# Mutations at an antibody interface with a ribonuclease P protein

The binder, an antibody Fv, covered a surface formed by two helices and neighbouring loops of the ribonuclease P protein component from a Planctomycetota bacterium. This surface mixed nonpolar patches, acidic side chains and exposed backbone.

Target sequence: MTSETTNQCLPRNVQLRSKRDYADVYANGVRVRGKYMRIVAAPTTKEVGARMGLSVGRKFESSAVSRNRVRRVLREAFRLQRHQLPALDLILIPNARGRSYRTPIIEDELLQLCADAWSKIEQG

Starting design: VH: EVQLQQSGPELEKPGASVKISCKASGYTKKNYFMNWVKQSNGKSLEWIGNINTKIGYTSYNQKFKGRATLTVDKSSSTAYMQLKSLTSEDSAVYYCARSKNFEYGMEYWGQGTTLTVSS VL: DIQMTQSPASLSASVGETVTITCRASKNIYKYLAWYQQKQGKSPQLLVYNADKLAEGVPSRFSGSGSGTQFSLKINSLQPEDFGSYYCQHGSSRLLTFGGGTKLEIK

In silico complex, binder last:
Amino acid sequence: MTSETTNQCLPRNVQLRSKRDYADVYANGVRVRGKYMRIVAAPTTKEVGARMGLSVGRKFESSAVSRNRVRRVLREAFRLQRHQLPALDLILIPNARGRSYRTPIIEDELLQLCADAWSKIEQG
Amino acid sequence: EVQLQQSGPELEKPGASVKISCKASGYTKKNYFMNWVKQSNGKSLEWIGNINTKIGYTSYNQKFKGRATLTVDKSSSTAYMQLKSLTSEDSAVYYCARSKNFEYGMEYWGQGTTLTVSS
Amino acid sequence: DIQMTQSPASLSASVGETVTITCRASKNIYKYLAWYQQKQGKSPQLLVYNADKLAEGVPSRFSGSGSGTQFSLKINSLQPEDFGSYYCQHGSSRLLTFGGGTKLEIK
């Protein structure tokens, strides 16, 4: 059974919202790359756990409808996994032009990429 | 019915290392956190750290970082905590405790392992 | 760093009474709080998670409440088997912290 019936919004307190939030992550974050996306990840001080931002631009996909579908998949994957993730502020950047983004695949990749980023931070 | 069985009591000298095991049995999923908790003098509970059992990333209480090492052997469903450079302050009961994720509490606890460190 | 202040440190009550134990967090922890019972000589056991969700098998006379920085565990109609120690615990993907505990003695 797929869980496409109703998308519950991500709580606002787990979303990166301001240009400053994004700039801080880009400036301080480690970068890791997977099959469907790369992420920029920096430690968070928020007690809510991991927080997420998206960078889904026209260079990746020119269709606004298609970009919105990818955003929805990325948000849903994060929503389902966020209590398993290390405490990171994340920017998710899809990089697999032409591939079908499916929530279960993105869930697995997100967890692995966050674990990889966390290992880099803990070792550095 | 999940059960966590810990290794038996340990007696060690200052400066030594110890490795405590925690074997999960019963029907278990492979994606959870195994936590390790220290209880001193039957009162205070202190979180040492945890490990995500699917992909192996670890988080540590800063107090124990560098001395504690958490690992998992997926084939035997056994988690381990190694604690090195022991002192008498490490004498305590150590628990493993499983949680589904950090939204949930620690649903299953091992029986505890008593560590005594004396010269 | 989150500090969890649990009160009272000890409490005596009679069977049939209602008791309340409190836990205060030094920062907003939303509802990421659990309660445990530990009987003498035994491992802790989960009572409540996510501030107000009763763990499986826990009697309905136990209830948790609160959010943010102030949390409570209530035990209605105290039974002889309820004596022991109680701990709150904050948990996130950053750090897990226990309260100092409350020893409940039943007269």

Numbering is sequential along each chain, and binder residues are labelled VH or VL. Each mutant was made from, and compared with, the best design so far, termed the template. All structures and effects on binding were computational predictions rather than measurements.

## 1. VH T58→D

VH T58, in CDR-H2, hydrogen-bonded through its backbone to target W118. Following its replacement by aspartate, the binder was predicted to bind far more weakly. No reliable pose emerged, and a backbone contact alone did not explain why the side chain mattered.

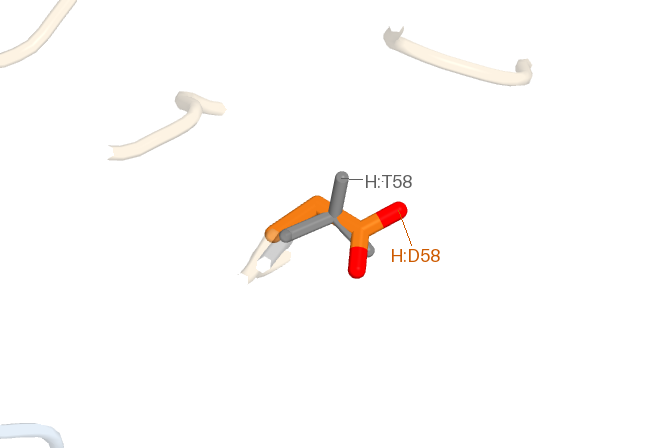
VH T58→D, with no target residue near enough to draw; close-ups show old side chains in gray, new ones in orange and target residues in blue. Each close-up shows one of several predicted models, with close polar atoms joined by dashes; the text counts only contacts that most of the models share.

## 2. VH N31→V

VH N31, in CDR-H1, grazed target Q84 and L111. Per the model, valine probably impaired recognition. It rested against Q84, but VH F102 and VL Y32 lost their hydrogen bonds to target H83, suggesting that the branched side chain shifted the interface.

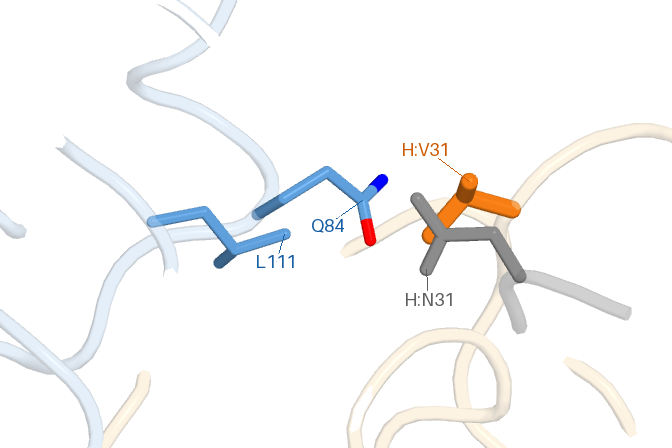
VH N31→V with target Q84 and L111.

## 3. VL Y32→F and VL S93→M

VL Y32 touched target V48 and hydrogen-bonded to H83, while VL S93 lay against target P86 and bonded to the backbone of L85 and A87. For predicted binding, the pair was very harmful, leaving no dependable pose. Both mutations removed a hydroxyl and methionine added bulk, but their effects could not be separated.

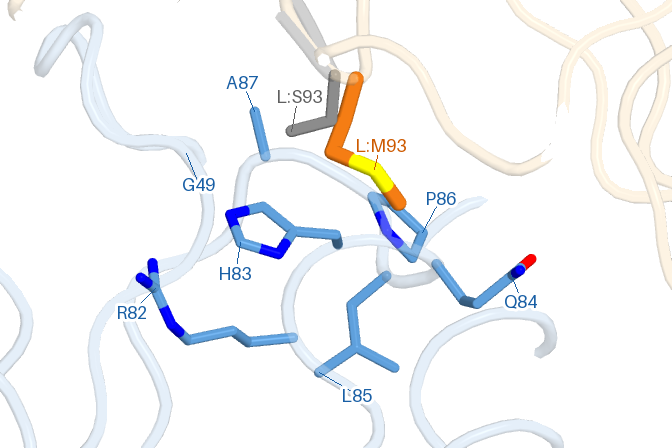
VL S93→M, overlaid on the template pose, with target G49 and R82 through A87.

## 4. VL Y30→E

VL Y30, in CDR-L1, lay against target E47 and V48. The model suggested that glutamate left affinity about where it was. The new residue only brushed target N13 and E47, while VH Y57 gained a bond to the target L85 backbone and VH F102 left H83. The tyrosine ring appeared dispensable.

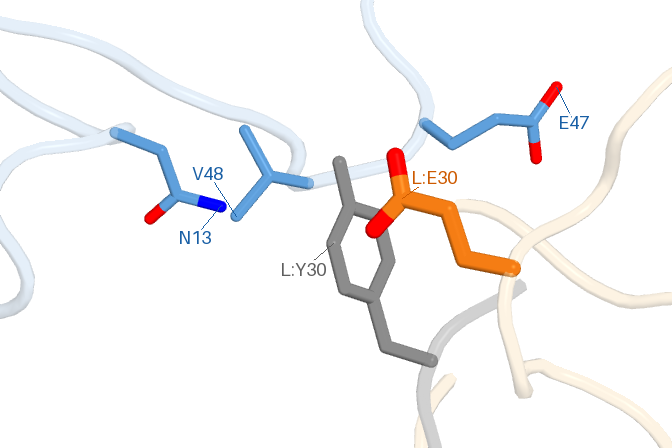
VL Y30→E with target N13, E47 and V48.

## 5. VH I55→T and VL Y30→F

VH I55 contacted target L111 and A115, and VL Y30 contacted E47 and V48. With both mutations, the binder was expected to bind much less strongly and could not be placed with confidence. A threonine hydroxyl may have suited the nonpolar helical patch poorly, although neither mutation was tested alone.

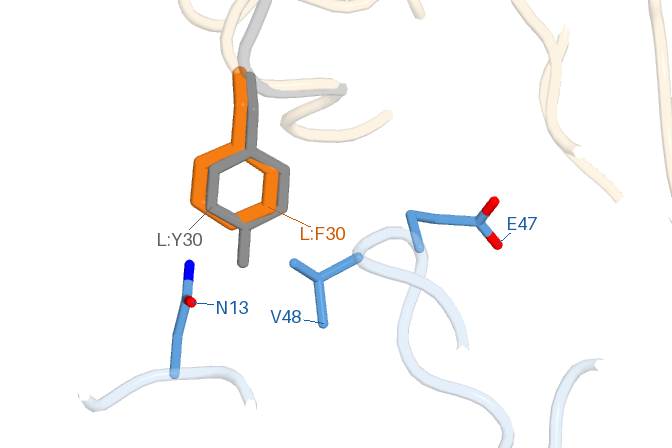
VL Y30→F, overlaid on the template pose, with target N13, E47 and V48.

## 6. VL Y30→F and VL R94→L

The same tyrosine was changed alongside VL R94, in CDR-L3, which formed a salt bridge with target E47 and touched A87. Following these mutations, predicted binding was far weaker, with no trustworthy pose. Loss of the charge pair was a plausible cause, but VL Y30→F, shared with the previous mutant, could not be excluded.

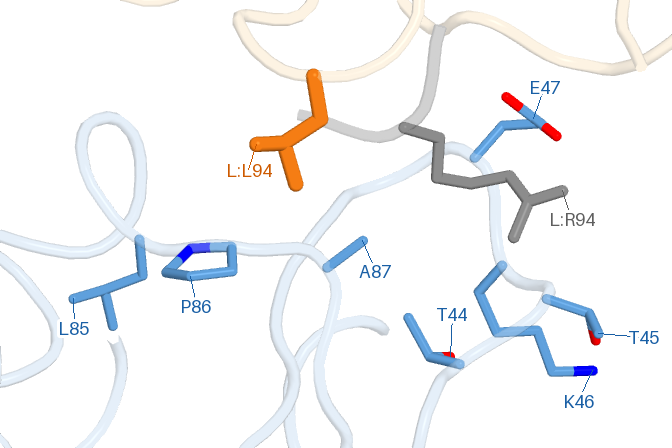
VL R94→L, overlaid on the template pose, with target T44 through E47 and L85 through A87.

## 7. VH F102→Y and VL Y32→S

VH F102, in CDR-H3, lay against target H83 and shared a backbone hydrogen bond with it; VL Y32 contacted H83 and V48. Per the model, the pair probably impaired recognition. VH Y102 stayed against H83 and bonded to the target R82 backbone, but VL S32 made no lasting contact. Removing the VL ring may have outweighed the new bond.

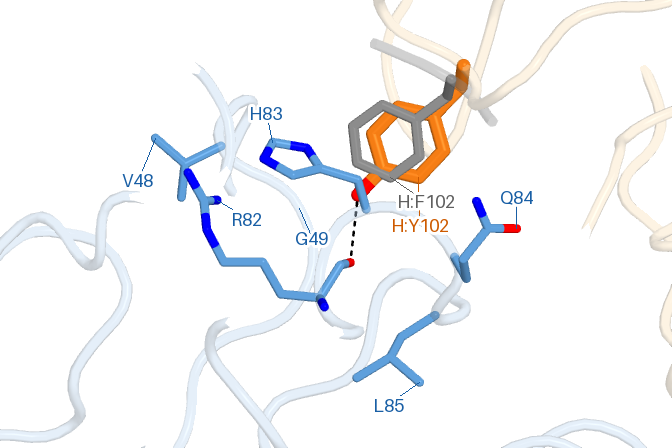
VH F102→Y with target V48, G49 and R82 through L85.

## 8. VH F102→I

VH F102, with its ring and backbone against target H83, was next mutated alone. For predicted binding, isoleucine was essentially inconsequential. It merely skimmed target V48 and G49, and the salt bridge from VH K54 to target D108 disappeared. New contacts from VH Y32 to target Q84 and VH Y57 to target L85 may have compensated.

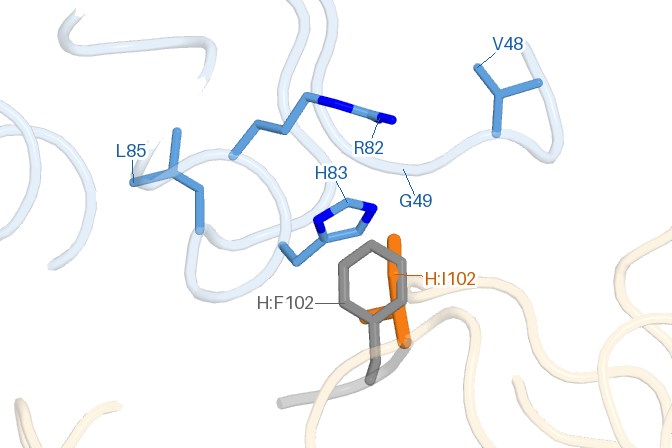
VH F102→I with target V48, G49, R82, H83 and L85.

## 9. VH F102→W and VL G91→E

VH F102 engaged only target H83, and VL G91 had no persistent target contact. The model suggested that this pair left affinity higher than before, and the mutant became the template. VH W102 retained H83, reached target V48 and G49, and bonded to the backbone of R82 and H83, although VL Y32 lost H83. VL E91 made no stable contact. The large indole, with its hydrogen-bond donor, was the likelier contributor, but this mutant did not isolate it.

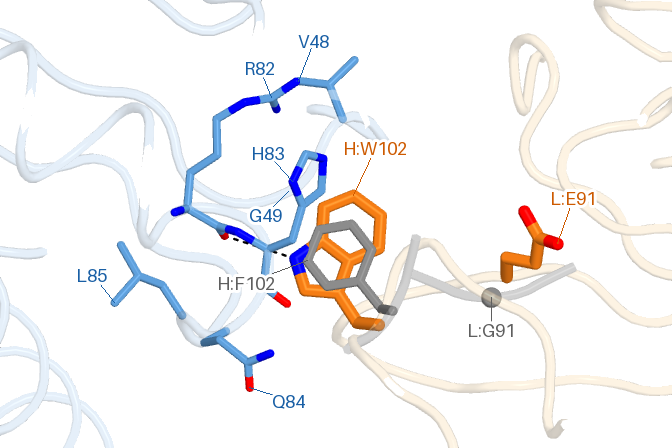
VH F102→W and VL G91→E with target V48, G49 and R82 through L85.

## 10. VH I55→V

VH I55 still sat against target L111 and A115. With valine there, the binder was expected to bind more strongly, and this mutation was also carried forward. VH V55 kept both contacts and added target Q112, while VH W102 gained a bond to the target L85 backbone. The shorter nonpolar side chain perhaps let the binder settle closer.

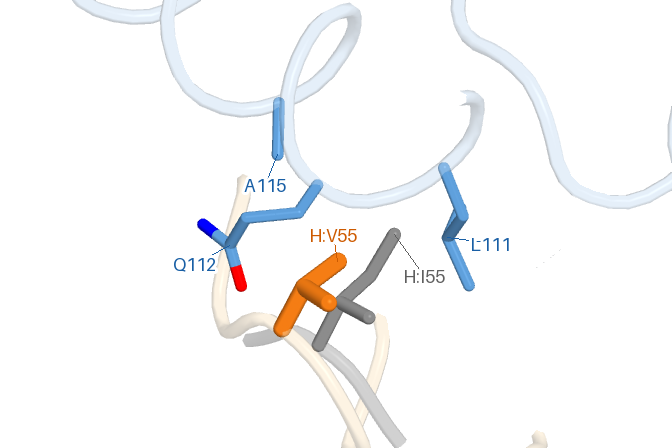
VH I55→V with target L111, Q112 and A115.

## 11. VL S93→P

In the new template, VL S93 only lightly touched target G49, L85 and A87. Following mutation to proline, predicted binding was weaker. The binder adopted a different pose, with VL P93 against target A115 and W118. Proline restricts the backbone and may have reshaped CDR-L3.

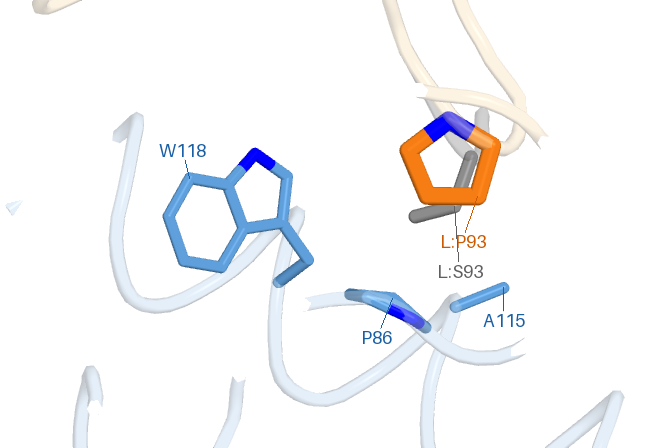
VL S93→P, with the template overlaid on the new pose, beside target P86, A115 and W118.

## 12. VH W102→F

VH W102 spanned target V48, G49 and H83 and bonded to the backbone of R82, H83 and L85. Per the model, restoring phenylalanine probably impaired recognition. VH F102 kept only H83, and VL Y32 regained that residue without making up the loss. This reversion isolated the benefit of tryptophan, probably its greater reach and additional hydrogen bonding.

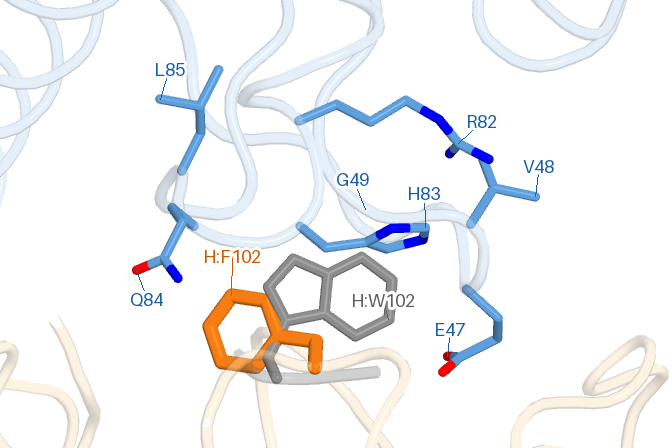
VH W102→F with target E47 through G49 and R82 through L85.

## 13. VL Y30→T

VL Y30 now touched only target V48. For predicted binding, threonine made little difference, and the template was retained. VL T30 had no sustained contact, but VL Y32 took over V48 and VL H90 bonded to target E47. As with glutamate, other residues seemed to compensate.

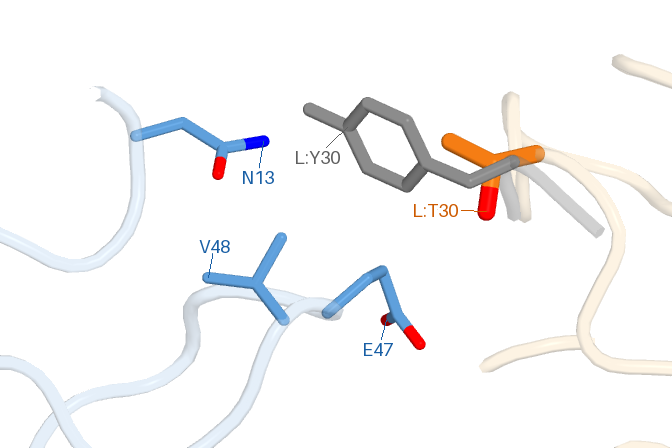
VL Y30→T with target N13, E47 and V48.

## 14. VH Y57→F

VH Y57 lay against target P86, A115 and W118 and hydrogen-bonded to the Q84 backbone. The model suggested that phenylalanine left affinity roughly unchanged, so the template stood. The ring kept its contacts while the bond was lost, implying that the hydroxyl contributed little.

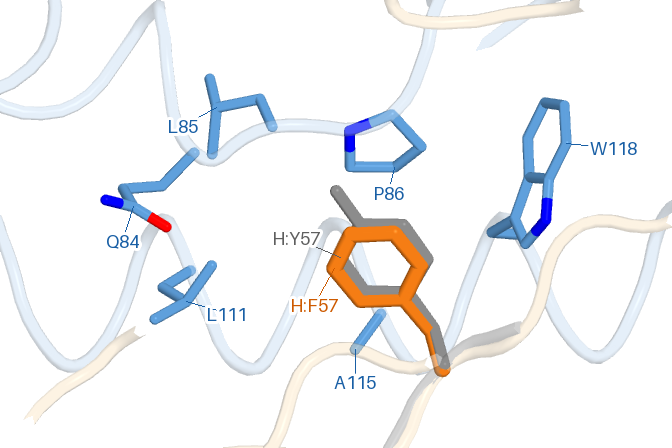
VH Y57→F with target Q84 through P86, L111, A115 and W118.

## The final design

The best design was mutant 10, carrying VH I55→V, VH F102→W and VL G91→E. Its interface was modelled confidently, and its predicted binding was far better than that of the starting design.

Final design: VH: EVQLQQSGPELEKPGASVKISCKASGYTKKNYFMNWVKQSNGKSLEWIGNINTKVGYTSYNQKFKGRATLTVDKSSSTAYMQLKSLTSEDSAVYYCARSKNWEYGMEYWGQGTTLTVSS VL: DIQMTQSPASLSASVGETVTITCRASKNIYKYLAWYQQKQGKSPQLLVYNADKLAEGVPSRFSGSGSGTQFSLKINSLQPEDFGSYYCQHESSRLLTFGGGTKLEIK

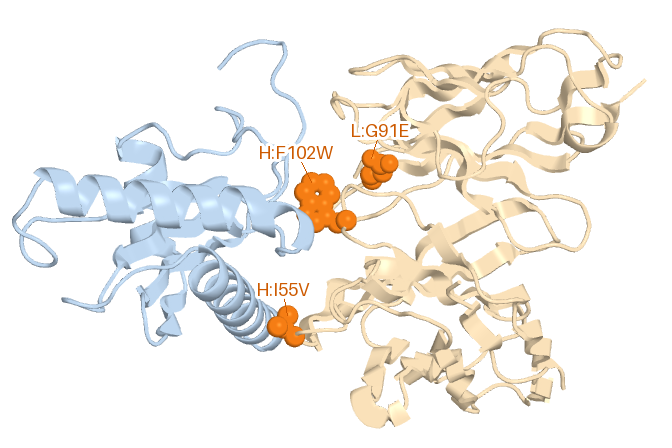
The final complex, with the target in pale blue, the binder in pale orange and mutated side chains as orange spheres.

## What the target wanted from a binder

The predictions favored tryptophan at VH 102, bridging target V48 and G49 and the backbone from R82 to L85, and a compact nonpolar valine at VH 55 against target L111, Q112 and A115. Either aromatic ring tested at VH 57 served to cover target P86, A115 and W118. Target Q84 was held by VH F33, N52 and K100, while VH K54, VH K65 and VL R94 paired with target D108, E122 and E47, respectively; none of these was mutated alone.

VL 30 tolerated glutamate or threonine, and the contribution of VL E91 remained unresolved. The predictions disfavored aspartate at VH 58, valine at VH 31 and proline at VL 93. VH I55→T, VH F102→Y, VL Y30→F, VL Y32→F or S, VL S93→M and VL R94→L appeared only in unfavorable pairs, so they warranted caution without individual blame.